A minibinder for a Methanosphaera DUF192 protein

A phenylalanine projects from a helix of the target, a DUF192 domain-containing protein from an unclassified Methanosphaera, and two helices of an 89-residue minibinder meet around its ring. All structures and binding effects here are computed, and only experiments could confirm them.

Target sequence: MYKITINDYNIEVECADTFKKRLFGLMGKKKFSGLLFKQKYSNRFCSSIHTSFMLVPIDLIYIDKNMRISQTTTLNPWNIFIPKDDNTKYILELPKNSIKNNDIKVNNTIKIKKNIKK

Starting binder: DEEEELFKLAFRVAARLIKNGFSPKIATSAFLSILKAGIDSDIEDALKFLEALEKKLESYKPESDDEEEQAYAILLLMREAAEEAEEEN

Co-folded model of the target and the binder:
Amino acid sequence: MYKITINDYNIEVECADTFKKRLFGLMGKKKFSGLLFKQKYSNRFCSSIHTSFMLVPIDLIYIDKNMRISQTTTLNPWNIFIPKDDNTKYILELPKNSIKNNDIKVNNTIKIKKNIKK
Amino acid sequence: DEEEELFKLAFRVAARLIKNGFSPKIATSAFLSILKAGIDSDIEDALKFLEALEKKLESYKPESDDEEEQAYAILLLMREAAEEAEEEN
């Protein structure tokens, strides 16, 4: 689990750090806390997100190498989003309206901490 | 090269889905999802997954022409293939 802090908003999410987790993402789920992607490659292609097989929309938050939000969007099922730049370090998938309800904006600073259970 | 092998196997699985009666949209979506996840993370794991999925698709036919039901069916098959690929020894 990873702890994500955006301003005063705090959440815990899984990280898609395996083939299986990246492949399935949030497919088939109607309820979830979110999913964090740590980008191995920062280019736009590798940082694109699709919503094939999704049941509900998701909010997308792109986080650059300076831990600042570079883009935000909401993506309906069966769609693709390609970011505008090649500087993505993390991608955060959240439930729809998370961006609106928590006043999340481009240039907000993000803190990401891996939780250690043992 | 591993990327070419991944592309060929993913394409063969998508062709099998279409031959078995899945819509082109569902088959193409599965193809692109698997290819991208493999390239973005681990090509060898993606190849193992595709081998397991191809075996499960040898005689599998969708029970419905409805794309939403087909999407659910292939998602279940993909989850089973992923479990089997992880248990390989």

That ring, Phe19, forms a nonpolar patch with target Leu23, Phe24 and Met27. Binder helix 2 reaches from this patch to target Phe53 and Trp78, helix 3 covers Phe19, and helix 4 crosses Phe24. All edits are in the binder, and each variant is compared with the baseline, the best design so far.

1. Leucine stands in place of Phe49, valine in place of Leu75 and serine in place of Ala82. Together the originals cover the target's nonpolar patch and Lys20. Predicted affinity is about the same, and the baseline stays. Leu49 keeps target Phe19 but loses Leu23, Val75 shifts to Phe53, and Ser82 retains Phe24, suggesting some tolerance for smaller side chains.

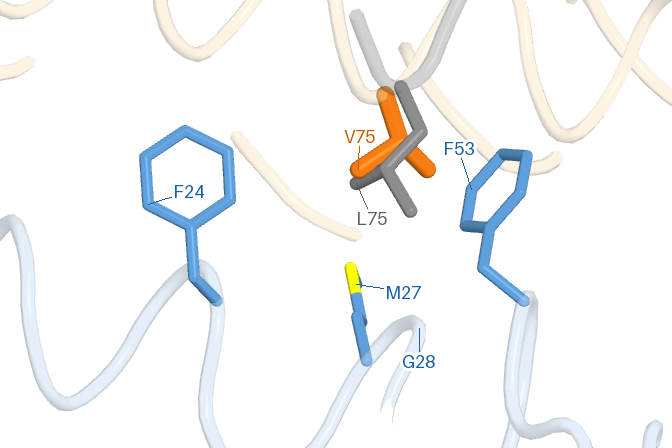
Valine in place of Leu75 near target Phe24, Met27 and Phe53, with the old side chain gray, the new orange and target residues blue. Throughout, dashed lines are the polar contacts of just the one model drawn; some don't hold up in repeat predictions, and the text doesn't count them.

2. This variant has phenylalanine in place of Ala37, tyrosine in place of Gly38 and isoleucine in place of Ala71. Ala37 nestles among target Phe19, Arg22 and Leu23, Gly38 grazes Phe19, and Ala71 meets Phe53 and Trp78. It is a far poorer predicted binder. No reliable pose emerges, perhaps because the added bulk holds the helices off the target.

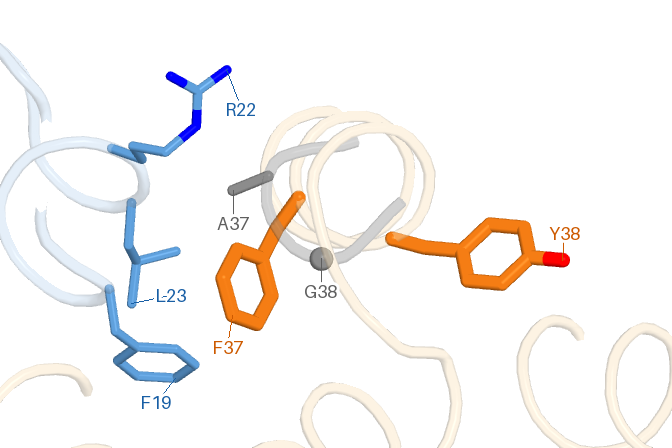
Phenylalanine in place of Ala37 and tyrosine in place of Gly38, near target Phe19, Arg22 and Leu23.

3. Methionine goes in place of Lys25, glutamine in place of Phe49 and leucine in place of Glu83. Lys25 lies against target Trp78, Phe49 covers Phe19 and Leu23, and Glu83 forms a salt bridge with Lys20. The predicted effect is strongly negative. The binder's placement becomes uncertain; losing a charge pair and putting an amide against nonpolar surface are both plausible costs.

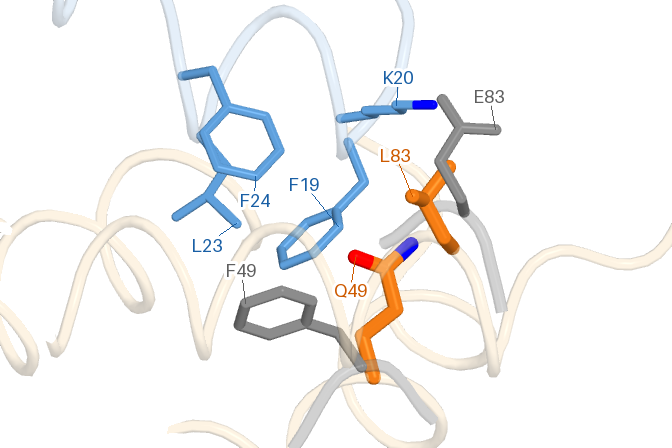
Glutamine in place of Phe49 and leucine in place of Glu83, near target Phe19, Lys20 and Leu23.

4. The edits are tyrosine in place of Lys25, lysine in place of Ala46 and histidine in place of Glu86. The originals meet target Trp78, Phe19 and Lys20, respectively. Predicted affinity is much lower. Without a dependable pose, crowding at Phe19 and loss of the Glu86 salt bridge remain conjectures.

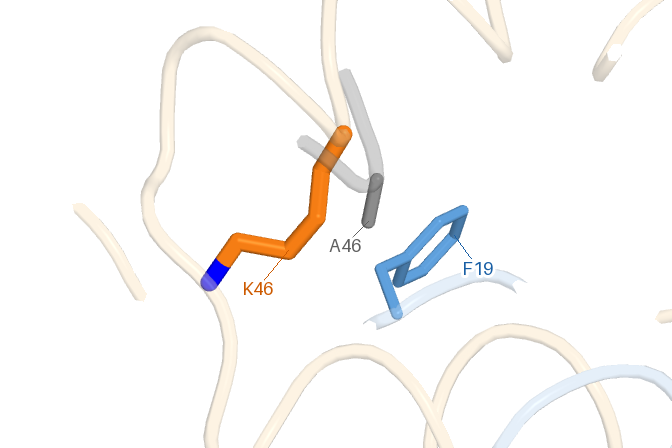
Lysine in place of Ala46, beside target Phe19.

5. Glutamine appears in place of Ala46, leucine in place of Ile74 and leucine in place of Arg79. Ala46 contacts target Phe19, Ile74 meets Phe53, and Arg79 lies along Phe24 while hydrogen-bonding to the Met27 backbone. These edits are expected to hurt greatly. The binder shifts, Gln46 and Leu74 only skim their rings, and Leu79 keeps Phe24 without the hydrogen bond. New helix 1 contacts with target Lys40 and Tyr41 apparently cannot compensate.

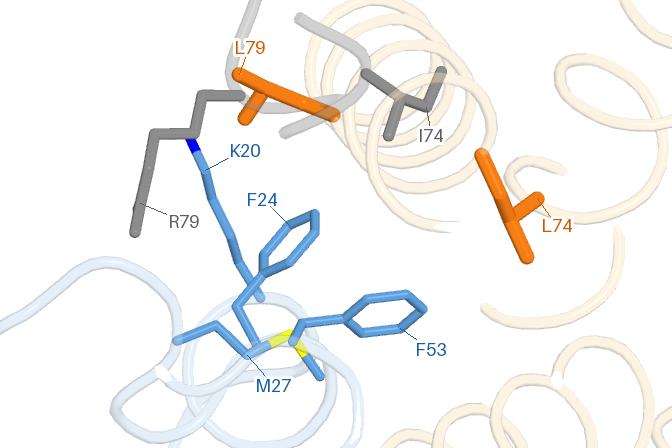
Leucines in place of Arg79 and Ile74, near target Phe24, Met27 and Phe53.

6. Here glutamine is in place of Asp40 and methionine in place of Ile74. Asp40 brushes target Arg22, Lys40 and Cys46, while Ile74 rests on Phe53. The pair is predicted to strengthen binding, and both edits enter the baseline. Gln40 lies against target Arg22 and Tyr41 and hydrogen-bonds to the backbone of Lys40, Tyr41 and Cys46; Met74 keeps Phe53. Glutamine's longer reach and ability to both donate and accept hydrogen bonds probably suit this backbone, though neither edit is tested alone.

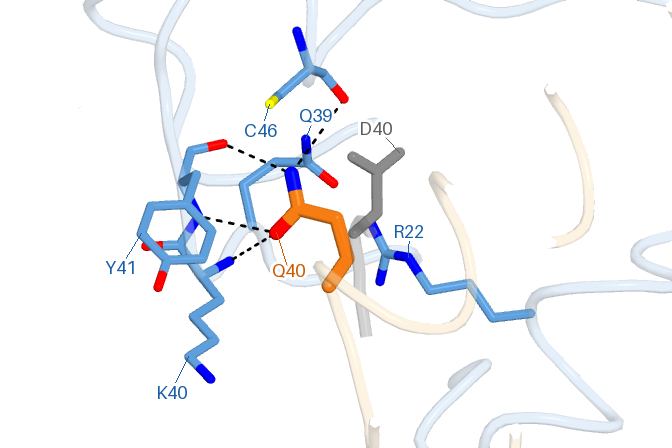
Glutamine in place of Asp40, near target Arg22, Lys40, Tyr41 and Cys46.

7. Methionine in place of Ala30 and tryptophan in place of Gly38 alter helix 2 residues that lightly touch target Phe53 and Phe19, respectively. Predicted affinity is far lower. Neither new side chain gains much contact, and binder Ile34 and Ile39 lose target Leu23 and Tyr41. The bulk may disturb neighbouring packing.

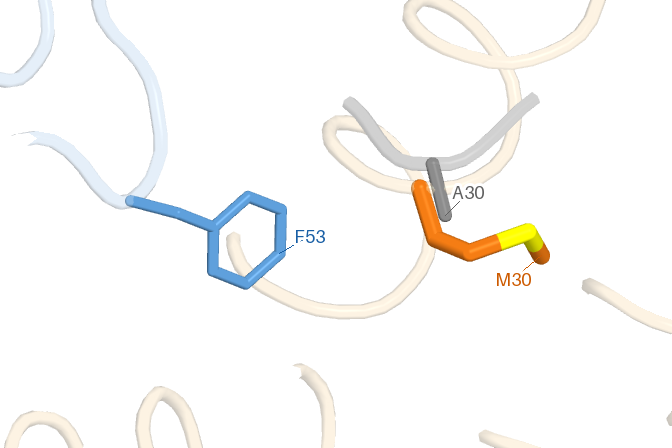
Methionine in place of Ala30, beside target Phe53.

8. This variant carries valine in place of Ile34, isoleucine in place of Gln40 and lysine in place of Met74. Ile34 touches target Phe19 and Leu23, Gln40 bonds to the backbone around Tyr41, and Met74 meets Phe53. The predicted effect is sharply negative. No trustworthy pose results. Isoleucine's side chain cannot hydrogen-bond and lysine brings charge to a nonpolar contact, so either could contribute.

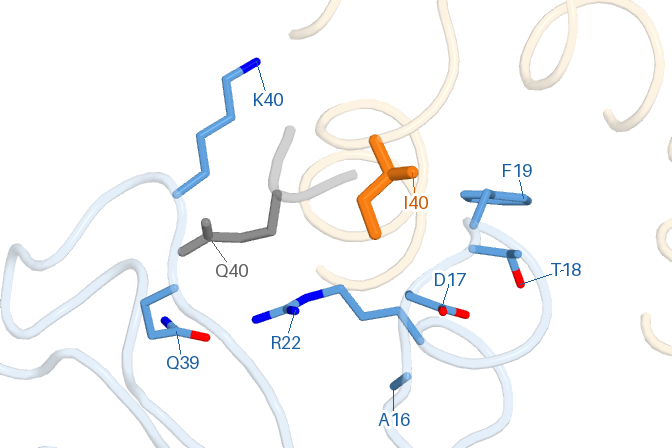
Isoleucine in place of Gln40, laid onto the earlier pose near target Arg22, Gln39 and Lys40.

9. Isoleucine stands in place of Glu3, which grazes target Tyr41, and glutamine in place of Ile34, which contacts Phe19 and Leu23. Predicted binding hardly changes, and neither edit is kept. Ile3 has no lasting contact, while Gln34 retains target Leu23, suggesting that this position's contact with Phe19 is dispensable.

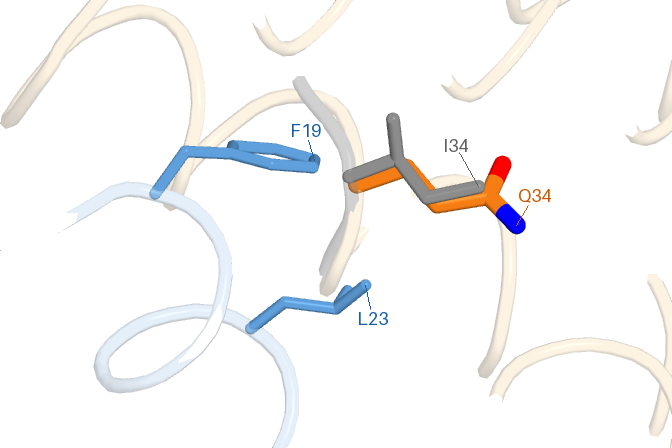
Glutamine in place of Ile34, near target Phe19 and Leu23.

10. Arginine goes in place of Ala15, glutamate in place of Asp45 and glutamine in place of Ala82. Ala15 has no stable target partner, Asp45 meets target Phe19, and Ala82 meets Phe24. The predicted effect is roughly neutral, leaving the baseline unchanged. Arg15 stays uninvolved, Glu45 keeps target Phe19, and Gln82 adds Lys20. Binder Ile34 loses Phe19, and the exchanges seem to amount to little.

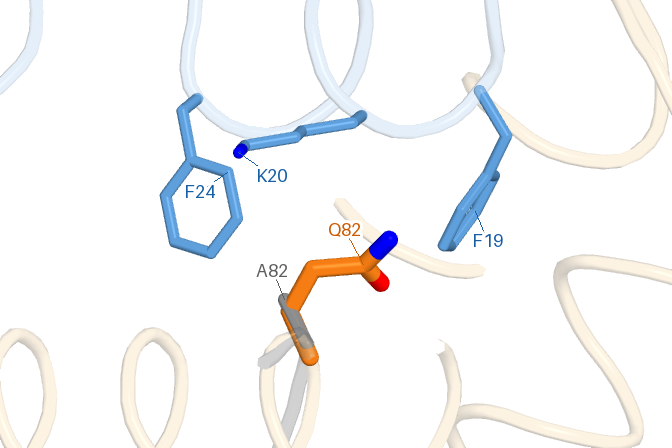
Glutamine in place of Ala82, near target Phe19, Lys20 and Phe24.

11. The edits are methionine in place of Ala37, amid target Phe19, Arg22 and Leu23, and tyrosine in place of Leu75, against Phe24 and Met27. They are predicted to weaken binding greatly. Both positions keep their partners, but binder Arg79 loses its bond to target Met27 and approaches the likewise positive Lys20. Crowding and repulsion are plausible causes.

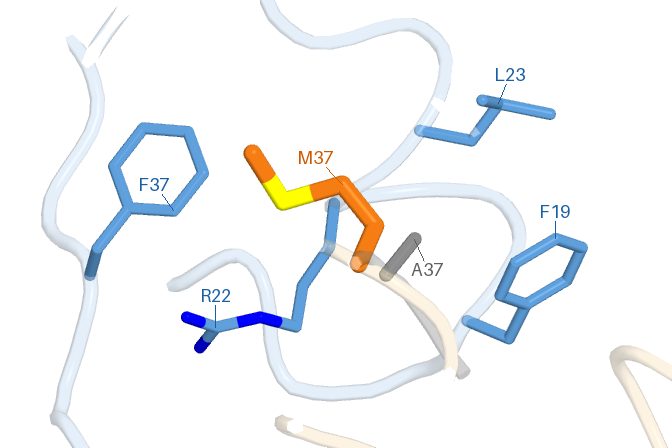
Methionine in place of Ala37, near target Phe19, Arg22 and Leu23.

12. Glycine appears in place of Ser29, leucine in place of Phe49 and glutamine in place of Ala82. Ser29 hydrogen-bonds to target Ser52 and touches Phe53, Phe49 covers Phe19 and Leu23, and Ala82 meets Phe24. This variant is a better predicted binder and becomes the baseline. Gly29 only skims the target, Leu49 keeps Phe19, and Gln82 spans Phe19, Lys20 and Phe24. Binder Lys36 and Ser41 gain hydrogen bonds to the target backbone at Phe45 and Phe19. Leu49 and Gln82 each occur in earlier neutral variants, so glycine or the combination may let helix 2 settle more favorably.

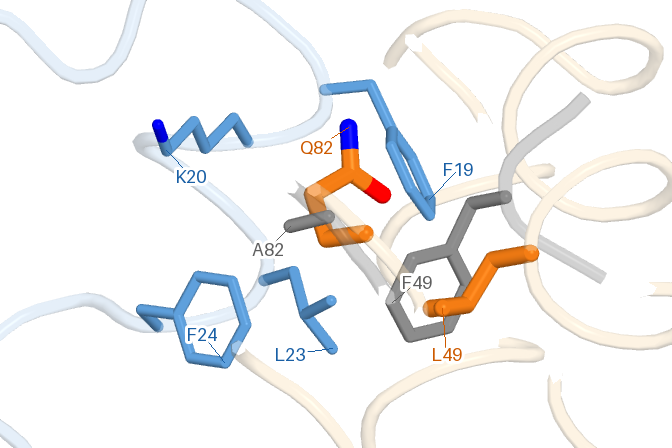
Glutamine in place of Ala82 and leucine in place of Phe49, near target Phe19, Lys20, Leu23 and Phe24.

13. Valine stands in place of Ile39, glycine in place of Gln40 and glutamine in place of Arg79. Ile39 and Gln40 contact target Tyr41, Arg79 meets Phe24, and the latter two bond to target backbone. Predicted affinity is lower. Val39 and Gly40 largely release Tyr41, while Gln79 keeps only Phe24. The lost hydrogen bonds probably outweigh a new salt bridge from binder Asp42 to target Arg22.

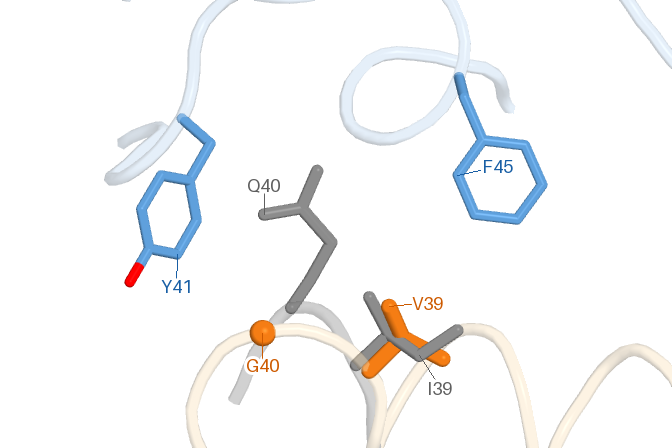
Glycine in place of Gln40 and valine in place of Ile39 near target Tyr41 and Phe45, with the old binder laid onto the new pose.

14. Here phenylalanine is in place of Lys25, which rests on target Trp78, and serine in place of Arg79, which engages Phe24 and the Met27 backbone. The pair is expected to hurt. Phe25 keeps Trp78, whereas Ser79 scarcely reaches Phe24 and lacks the hydrogen bond, making its short side chain the likelier cause.

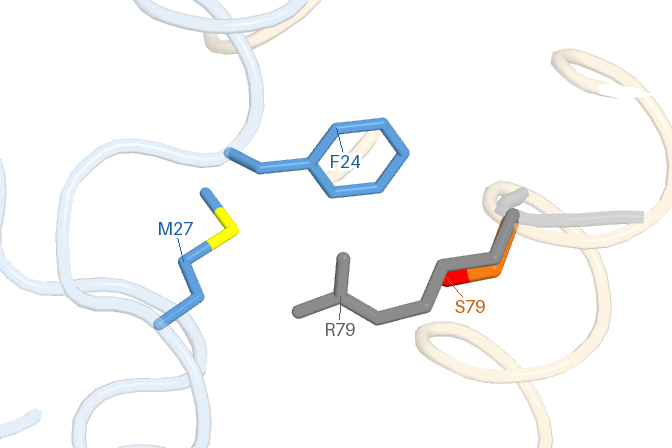
Serine in place of Arg79, near target Phe24 and Met27.

15. This variant has asparagine in place of Gly29, valine in place of Ser33 and methionine in place of Ala46. Gly29 skims the target around Ser52, Ser33 hydrogen-bonds to His50, and Ala46 touches Phe19. It is a poorer predicted binder. Asn29 bonds to target Ser52, Val33 meets Leu23, Met27, His50 and Phe53, and Met46 keeps Phe19. However, the Ser33 bond disappears, as do those to the backbone of target Phe45 and Phe19, suggesting that added packing displaces useful polar contacts.

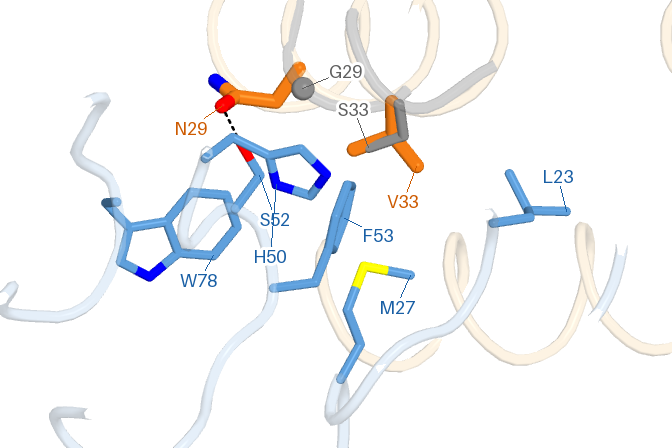
Valine in place of Ser33 and asparagine in place of Gly29, near target His50, Ser52 and Phe53.

16. Threonine goes in place of Ser41, which touches target Phe19 and bonds to its backbone, and serine in place of Asp42, a loop residue grazing Phe19. Predicted affinity is essentially unchanged, so the baseline stands. Ser42 remains peripheral, while Thr41 contacts target Thr18, Phe19 and Arg22, perhaps making up for the missing hydrogen bond.

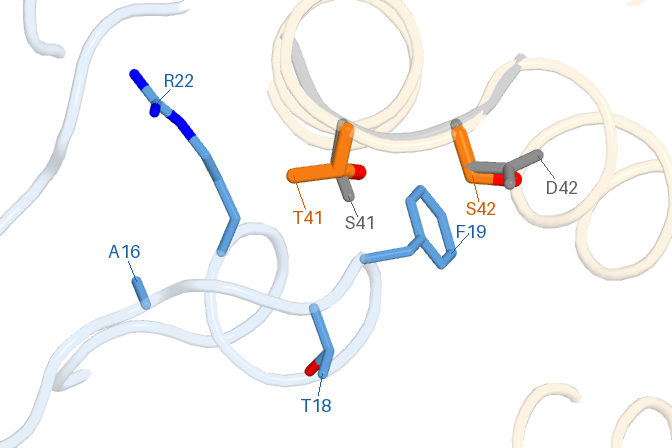
Threonine in place of Ser41 and serine in place of Asp42, near target Thr18, Phe19 and Arg22.

17. The edits are isoleucine in place of Leu32, proline in place of Ile39 and leucine in place of Pro62. Leu32 brushes target His50, Ile39 meets Tyr41, and Pro62 sits in a loop without a regular target partner. Little change in binding is predicted, and none is kept. Ile32 engages His50 more fully, possibly offsetting Pro39's slighter contact with Tyr41 and the loss of the binder's Ser41 hydrogen bond and Glu86 salt bridge.

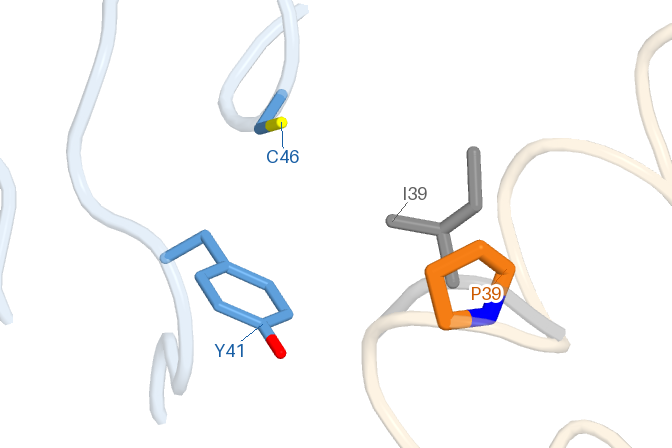
Proline in place of Ile39, near target Tyr41 and Cys46.

The best design is variant 12, a far better predicted binder than the start, with a confidently modelled interface. It carries Gly29, Gln40, Leu49, Met74 and Gln82.

Final binder: DEEEELFKLAFRVAARLIKNGFSPKIATGAFLSILKAGIQSDIEDALKLLEALEKKLESYKPESDDEEEQAYAMLLLMREAQEEAEEEN

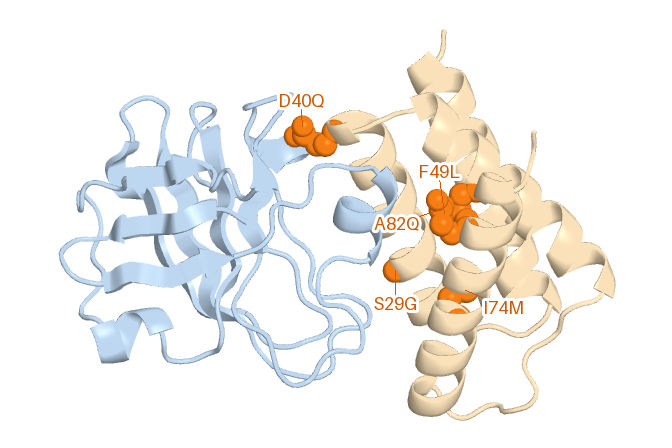
The final complex, with the target pale blue, the binder pale orange and side chains that differ from the start as orange spheres.

The predictions favor a binder that covers the target's aromatic rings and hydrogen-bonds to the nearby backbone. Small Ala37 and Ala46, nonpolar Leu49 and the longer Gln82 surround target Phe19. Nonpolar Ile26, Met74, Leu75 and Met78 cover target Phe24, Met27, Phe53 and Trp78. Polar side chains need reach: Gln40 for the target backbone at Lys40, Tyr41 and Cys46, Lys36 for Phe45 and Ser48, and Arg79 for Met27. Along helix 2, the predictions favor small residues at 29, 30, 37 and 38, and a serine at 33 for target His50. They disfavor bulk at these positions or at 46, and the removal of hydrogen-bonding reach at 40 or 79. Because every variant combines edits, each positional preference remains an inference.